The target is the Tetracyclin repressor-like C-terminal domain-containing protein from Nocardia cerradoensis.

Target sequence: MYHYFPTKGEFFAAIWKRAHDRLLAGLRIDPDEPVRTAVYRSLVAHLDFYRAHVPLVLIANRTTWAADPAVRGPVVEDLNALCERVLDACGATGHTREVAAAALTGWIAFIREVAVEWLAHQRISRDEVLRMCMATLDATAGAQLDLTAPPRR

Starting minibinder: SKEQQKKALKALFKFIGTGDDEIPLDLIPSMGDYLVVIGDLSDEDFDKVRKIFSKMSFDEIDELADDFVDNGGDADKLYDFLQELIKNN

Predicted complex (target, then binder):
């Protein structure tokens, strides 16, 4: 199928979508394991994908197209899907869900910044990014949700 | 290698011109440097390049990419190459 690209932003969005579709298809929460374990595994897969595709990640997050919604924050948008699964898996409702969702939104922004620091500046390691992201998750969303329990259903 | 560079540029130029889902892209590790160059184009210059490639047959695109790489073209030279292409069209 042919898709004309009237803008550079739409071109890069198509490239990004092609690169990410395989990663997104594999994300799931195992009903027999803690939600936190599933989140950790998904974060590892995302960081490995970003390491393999550094120029694309940096273009999407640091280029002059950063204001274009089609290009901006592809890391953030992929992780939003994970965050909705986390909220659902924990059975979060009402005000607790609102607070946890805000915490996860902030957590996505935190991941984006430390991943770019890791990939663009190489002053911190992948393992340090993983540890920081998981500690931050525990301290924020983990205060609202029991991430150590298996999914509710 | 020159053959991988040619393959990547052929696919990239065809995808810029058509957006065809069927074009096999050896995405990203082999194309990364070229994608940075595309990103450095203004929106206006990108649109001019897209229109030029949209009017070329795939055989013409293949010849263009082969000639570029055979004459020592690489990512460092691609920006100027695309600017010359715009000027001549």
């Amino acid at each position: 199928m042919y898709h004309y690209f009237p803008t550079k932003g739409e071109f890069f969005a198509a490239i990004w979508k092609r690169a990410h579709d395989r990663l997104l298809a594999g994300l799931r929460i195992d009903p027999d394991e803690p939600v936190r374990t599933a989140v950790y595994r998904s974060l590892v897969a995302h960081l490995d994908f970003y390491r393999a595709h550094v120029p694309l990640v940096l273009i999407a997050n640091r280029t002059t197209w950063a204001a274009d919604p089609a290009v901006r924050g592809p890391v953030v948008e992929d992780l939003n899907a994970l965050c909705e699964r986390v909220l659902d898996a924990c059975g979060a409702t009402g005000h607790t869900r609102e607070v946890a969702a805000a915490a996860l939104t902030g957590w996505i922004a935190f991941i984006r910044e430390v991943a770019v620091e890791w990939l663009a500046h190489q002053r911190i390691s992948r393992d340090e990014v993983l540890r920081m992201c998981m500690a931050t998750l525990d301290a924020t969303a983990g205060a609202q949700l029991d991430l150590t329990a298996p999914p509710r259903r | 290698s020159k053959e991988q560079q040619k393959k990547a540029l052929k696919a990239l130029f065809k995808f810029i011109g058509t957006g065809d889902d069927e074009i096999p892209l050896d995405l990203i590790p082999s194309m990364g440097d070229y994608l940075v160059v595309i990103g450095d184009l203004s929106d206006e210059d990108f649109d001019k390049v897209r229109k030029i490639f949209s009017k070329m047959s795939f055989d013409e695109i293949d010849e263009l990419a082969d000639d570029f790489v055979d004459n020592g073209g690489d990512a460092d030279k691609l920006y100027d190459f695309l600017q010359e292409l715009i000027k001549n069209n």

All structures and outcomes here were computed rather than measured, and real binding may differ.

## Mutant 1: G39D

Carrying G39D, the binder was predicted to bind more readily. The glycine, in helix 2, had offered only a backbone hydrogen bond to target K8. Aspartate kept it, formed salt bridges with target K8 and R62, and packed against F12 and I59, suggesting that an acid suited this positively charged spot. This became the working design.

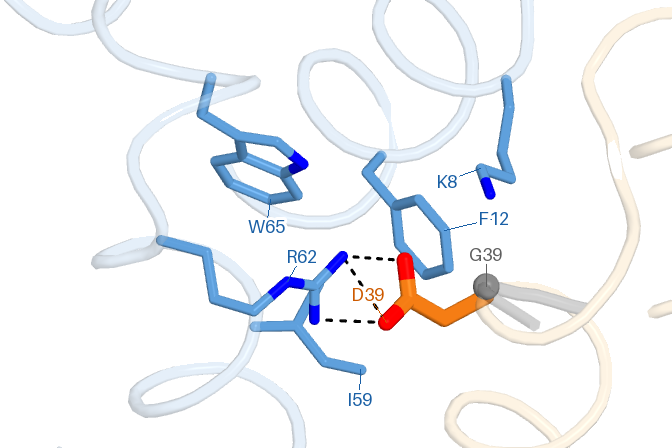
G39D, with the old residue in gray, the new one in orange, and target K8, F12, I59, R62 and W65 in blue. Only one of the repeated predictions is pictured each time, with dashes for its possible hydrogen bonds; the text goes by what most predictions agree on, which may be fewer bonds.

## Mutant 2: P29R

With P29R in place, predicted binding stayed about the same. This helix 2 position traded contact with target H53 for A52, and the new charge found no salt bridge. Proline stayed.

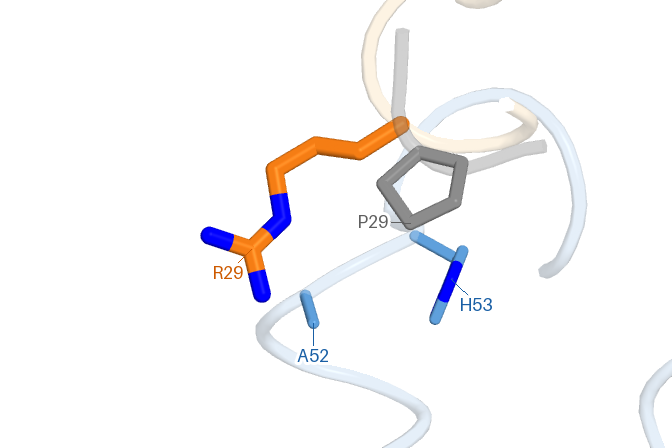
P29R beside target A52 and H53.

## Mutant 3: L12F

L12F left the modelled binder neither more nor less potent. Both side chains reached from helix 1 to target F11, so the ring apparently added little. It was not kept.

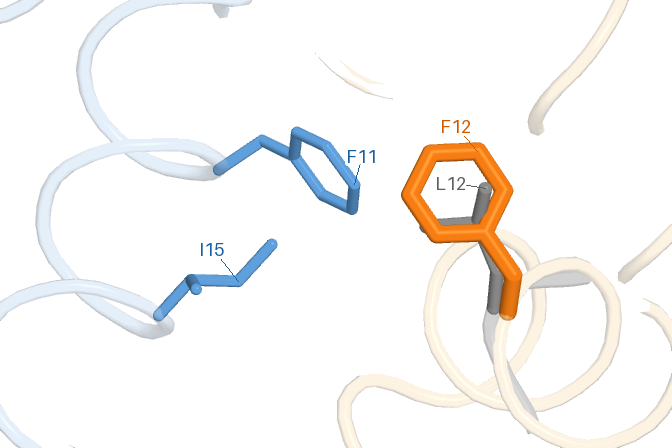
L12F with target F11 and I15.

## Mutant 4: L35V and I38S

Given L35V and I38S, the binder was expected to bind far less readily. Both original helix 2 residues had rested against target F11 and F12. Valine reached F12 and I15 instead, while serine only grazed target K8. Less hydrophobic cover over the two rings probably hurt, though neither mutation was tested alone. Both were dropped.

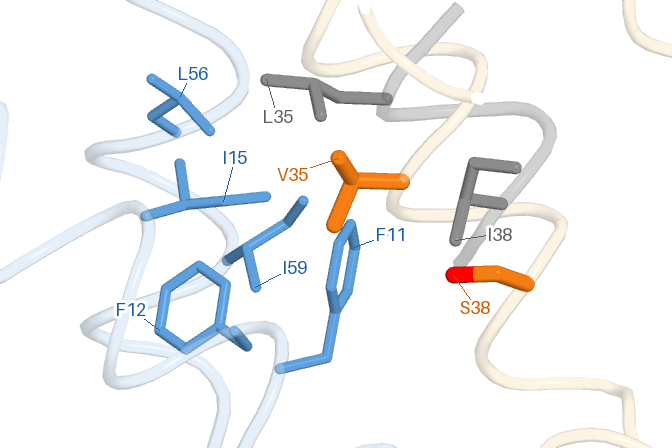
L35V and I38S with target F11, F12, I15, L56 and I59.

## Mutant 5: L12A and D21N

With L12A and D21N, computed binding was much as before. Alanine hardly reached target F11, and loop residue 21 lost its backbone hydrogen bonds with target M1 and R18. Those contacts seemed dispensable, and the working design was unchanged.

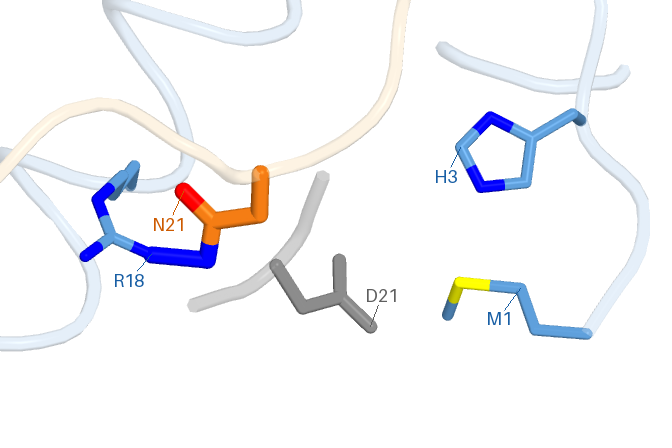
D21N with target M1, H3 and R18.

## Mutant 6: L25F

L25F made no clear difference to predicted potency. This loop position shifted from target R18 to A19 and R22, apparently an even exchange. Leucine stayed.

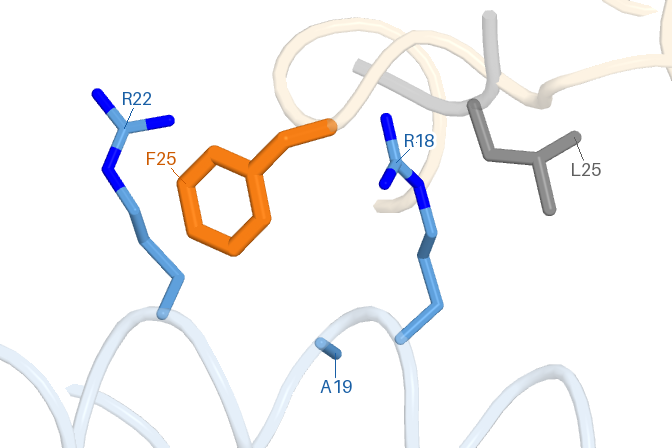
L25F near target R18, A19 and R22, with the old binder overlaid on the new pose.

## Mutant 7: G19T and I23E

After G19T and I23E, the binder was predicted to bind about as before. The glycine had brushed the target's N-terminal residues, and the isoleucine's backbone had hydrogen-bonded to target R18. Neither new loop residue held a steady contact, and neither was kept.

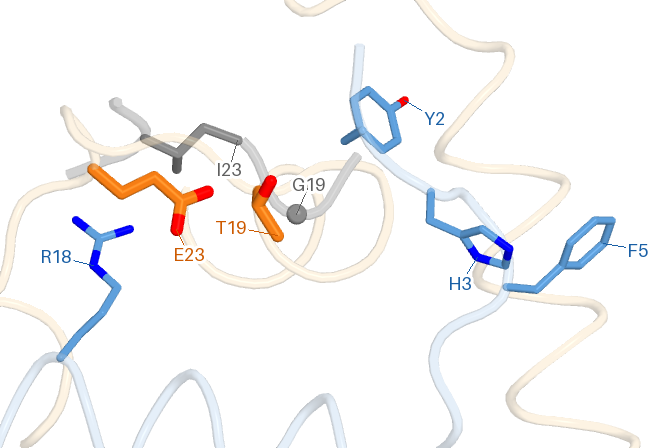
G19T and I23E with target Y2, H3, F5 and R18.

## Mutant 8: D20P and I28E

With D20P and I28E in place, the modelled binder bound better. Position 20 moved from target Y2 to F5, while position 28 gave up packing against target R18, A19 and H53, now only skimming H53. Between them, binder L25 met target I15, and binder D26 formed salt bridges with target R18 and R22. The benefit may therefore have come indirectly, from a rearranged loop. Both mutations joined the working design.

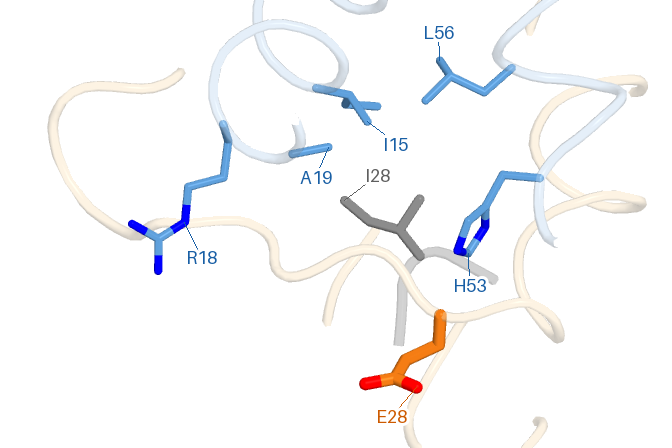
I28E with target I15, R18, A19, H53 and L56.

## Mutant 9: G19S and F46S

G19S and F46S rendered the binder far less potent in the prediction. In helix 3, F46 had lain against target T7, K8 and F11, whereas serine reached only K8. Position 19 lost its faint contacts, and binder D26 lost its bridge to target R18. Since position 19 had tolerated threonine, the missing ring was the likelier cause, though this was not isolated. Both were discarded.

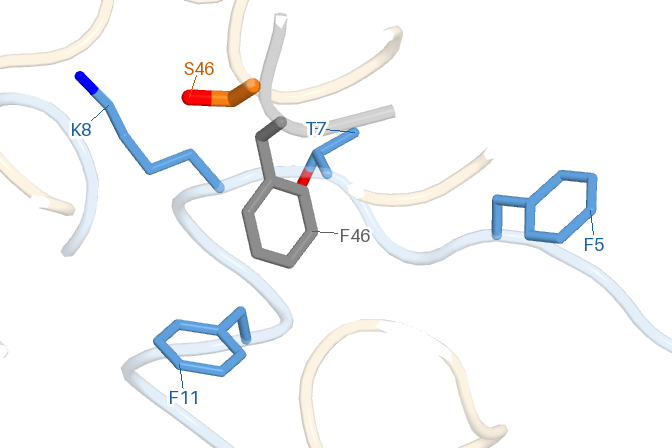
F46S with target F5, T7, K8 and F11.

## Mutant 10: I16Y

Carrying I16Y, the binder was expected to bind about as readily. Tyrosine preserved this helix 1 contact with target F11. Binder D39 lost its salt bridge to target K8 while binder D43 gained one, perhaps compensating. Isoleucine stayed.

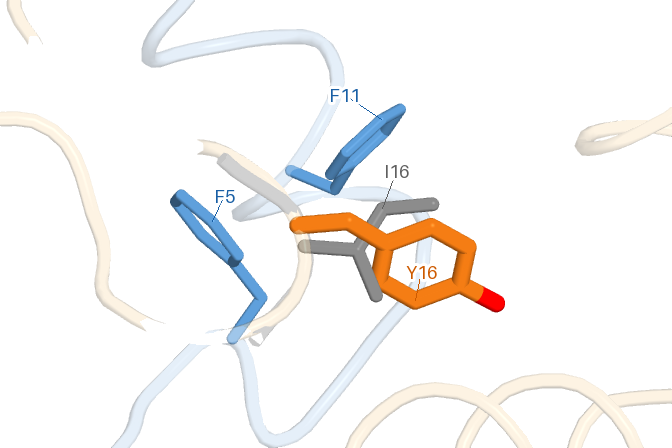
I16Y with target F5 and F11.

## Mutant 11: D26Q and D39I

With D26Q and D39I, predicted binding worsened. Glutamine lost the loop's salt bridges to target R18 and R22, and isoleucine lost those to K8 and R62. New packing against target F11 and W65 apparently could not make up for removing both acids, and the aspartates stayed.

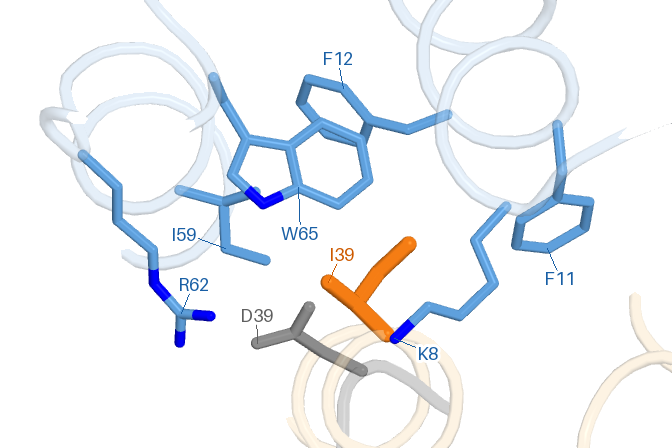
D39I with target K8, F11, F12, I59, R62 and W65.

## Mutant 12: P24Q and G32N

P24Q and G32N made the modelled binder more potent. Glutamine lay against target R18, as proline had. In helix 2, glycine had scarcely reached target P55, but asparagine packed against it and hydrogen-bonded to the backbone of target A52. That bond was a plausible contributor, as was a new one from binder D43 to the backbone of target K8. Both mutations were carried forward.

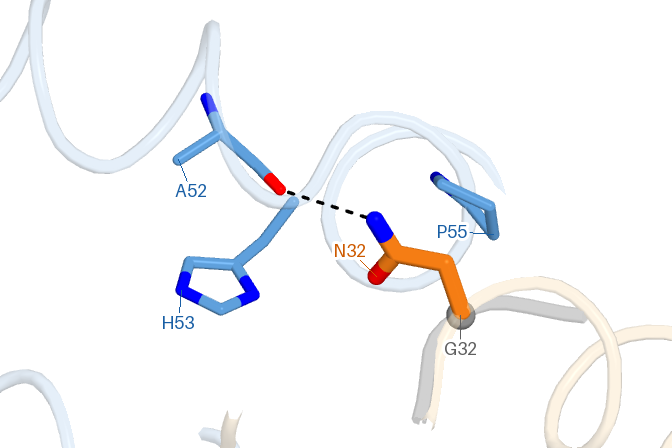
G32N with target A52, H53 and P55.

## Mutant 13: A8K and D39F

After A8K and D39F, the binder was predicted to bind far less readily. Binder position 8 had no steady target contact either way. Phenylalanine reached additional hydrophobic residues, target F11 and W65, but forfeited the salt bridges to target K8 and R62. Binder L35 and I38 also slipped off target F12, so lost charge and crowding may both have mattered. The pair was dropped.

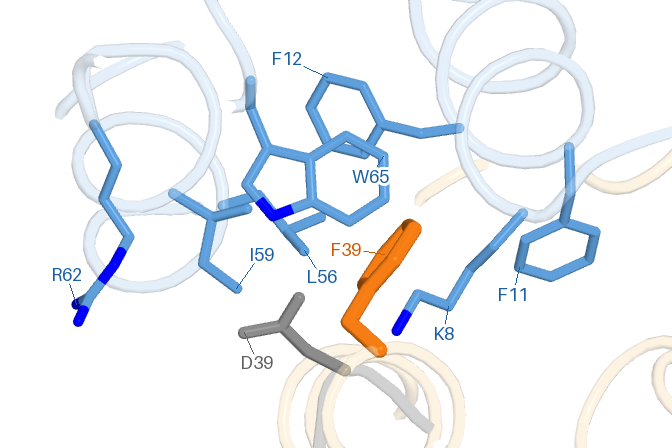
D39F with target K8, F11, F12, L56, I59, R62 and W65.

## Mutant 14: D21E and N32V

With D21E and N32V in place, computed binding was worse. Position 21 remained peripheral. Valine still met target P55, but its side chain could not hydrogen-bond to A52. That loss may have contributed, alongside loop changes that broke binder D26's bridge to target R18. Neither mutation was kept.

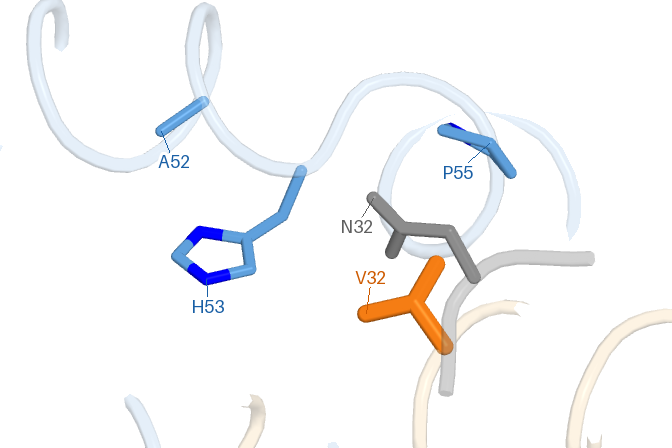
N32V with target A52, H53 and P55.

## Mutant 15: P29S and D43E

P29S and D43E left predicted potency about level. Serine loosened the contact with target H53. In helix 3, glutamate packed against target K8 instead of T7 and kept the hydrogen bond to K8's backbone, as suited a conservative swap. The working design stood.

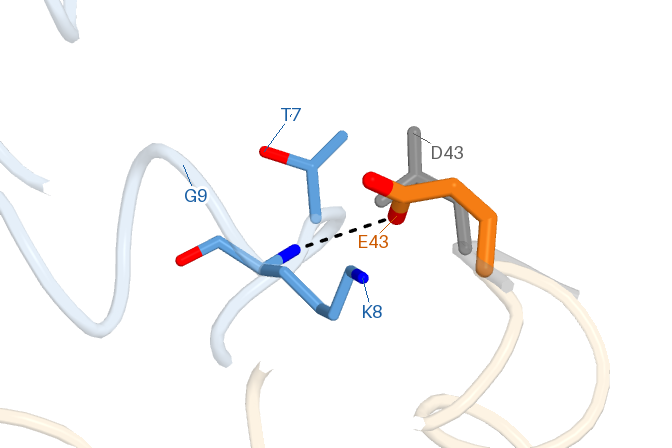
D43E with target T7, K8 and G9.

## Mutant 16: V36F and D39Q

Given V36F and D39Q, the binder was expected to bind far less readily. Position 36 still met target P55. Glutamine retained the packing against target F12 and I59 but lost both salt bridges. This again pointed to charge at position 39, although the bulkier residue 36 may have shared the blame. Both were discarded.

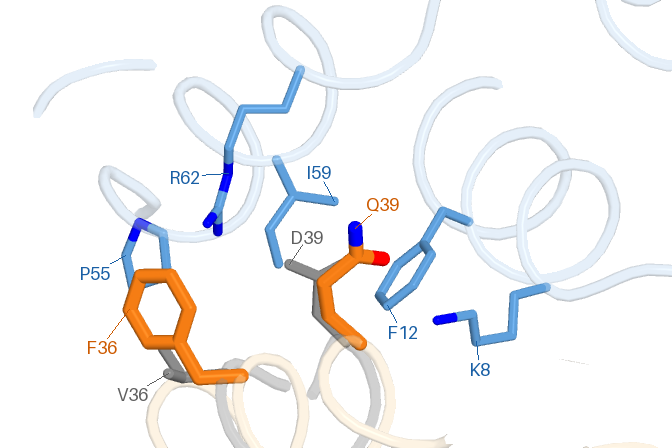
D39Q and V36F with target K8, F12, P55, I59 and R62.

## Mutant 17: L41A

With L41A in place, the modelled binder bound about the same. This loop residue hydrogen-bonded to target K8 through its backbone, which alanine could also do. Leucine stayed.

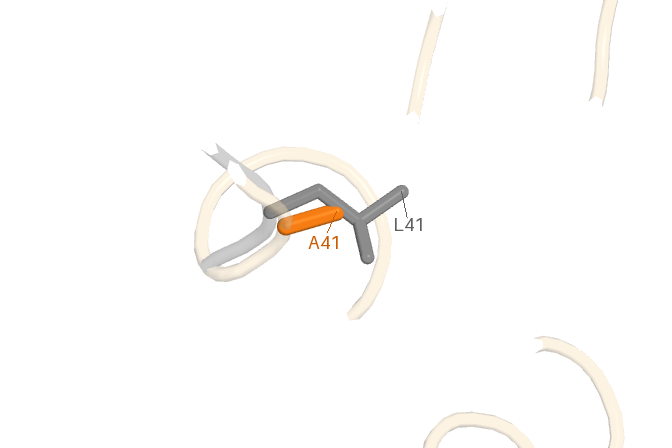
L41A, with no target residue near enough to be drawn.

## What this target wants

The best design combined G39D, D20P, I28E, P24Q and G32N. It was predicted to bind far better than the start, with a confidently modelled interface.

Final sequence: SKEQQKKALKALFKFIGTGPDEIQLDLEPSMNDYLVVIDDLSDEDFDKVRKIFSKMSFDEIDELADDFVDNGGDADKLYDFLQELIKNN

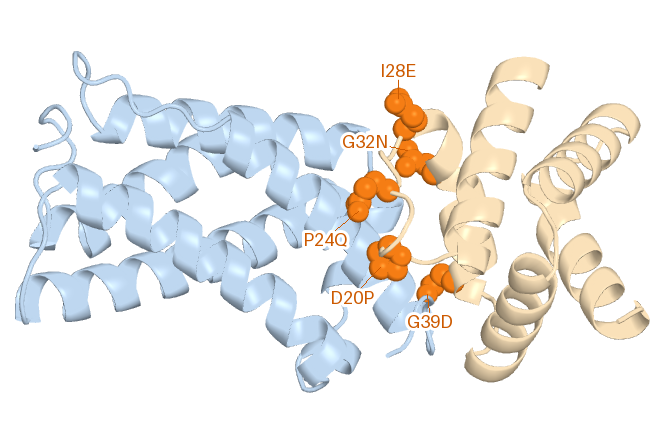
The final complex, with the target in pale blue, the binder in pale orange and the mutated side chains as orange spheres.

The predictions favored two acidic anchors on the binder: D39 facing target K8 and R62, and D26 facing target R18 and R22. They also favored substantial hydrophobic side chains at binder F15, I16, L35, I38 and F46, covering the patch around target F5, F11 and F12. Binder N32 supplied a side-chain hydrogen bond to the backbone of target A52, and the P20 and E28 pairing appeared to position the loop well.

The changes to avoid, on these predictions, were replacing D39 with a neutral residue, shrinking the side chains at 35, 38 and 46, and removing the polar contacts at 26 or 32, although each was tested alongside another mutation. Binder positions 12, 25, 29 and 41 tolerated the substitutions tried but gained nothing from them.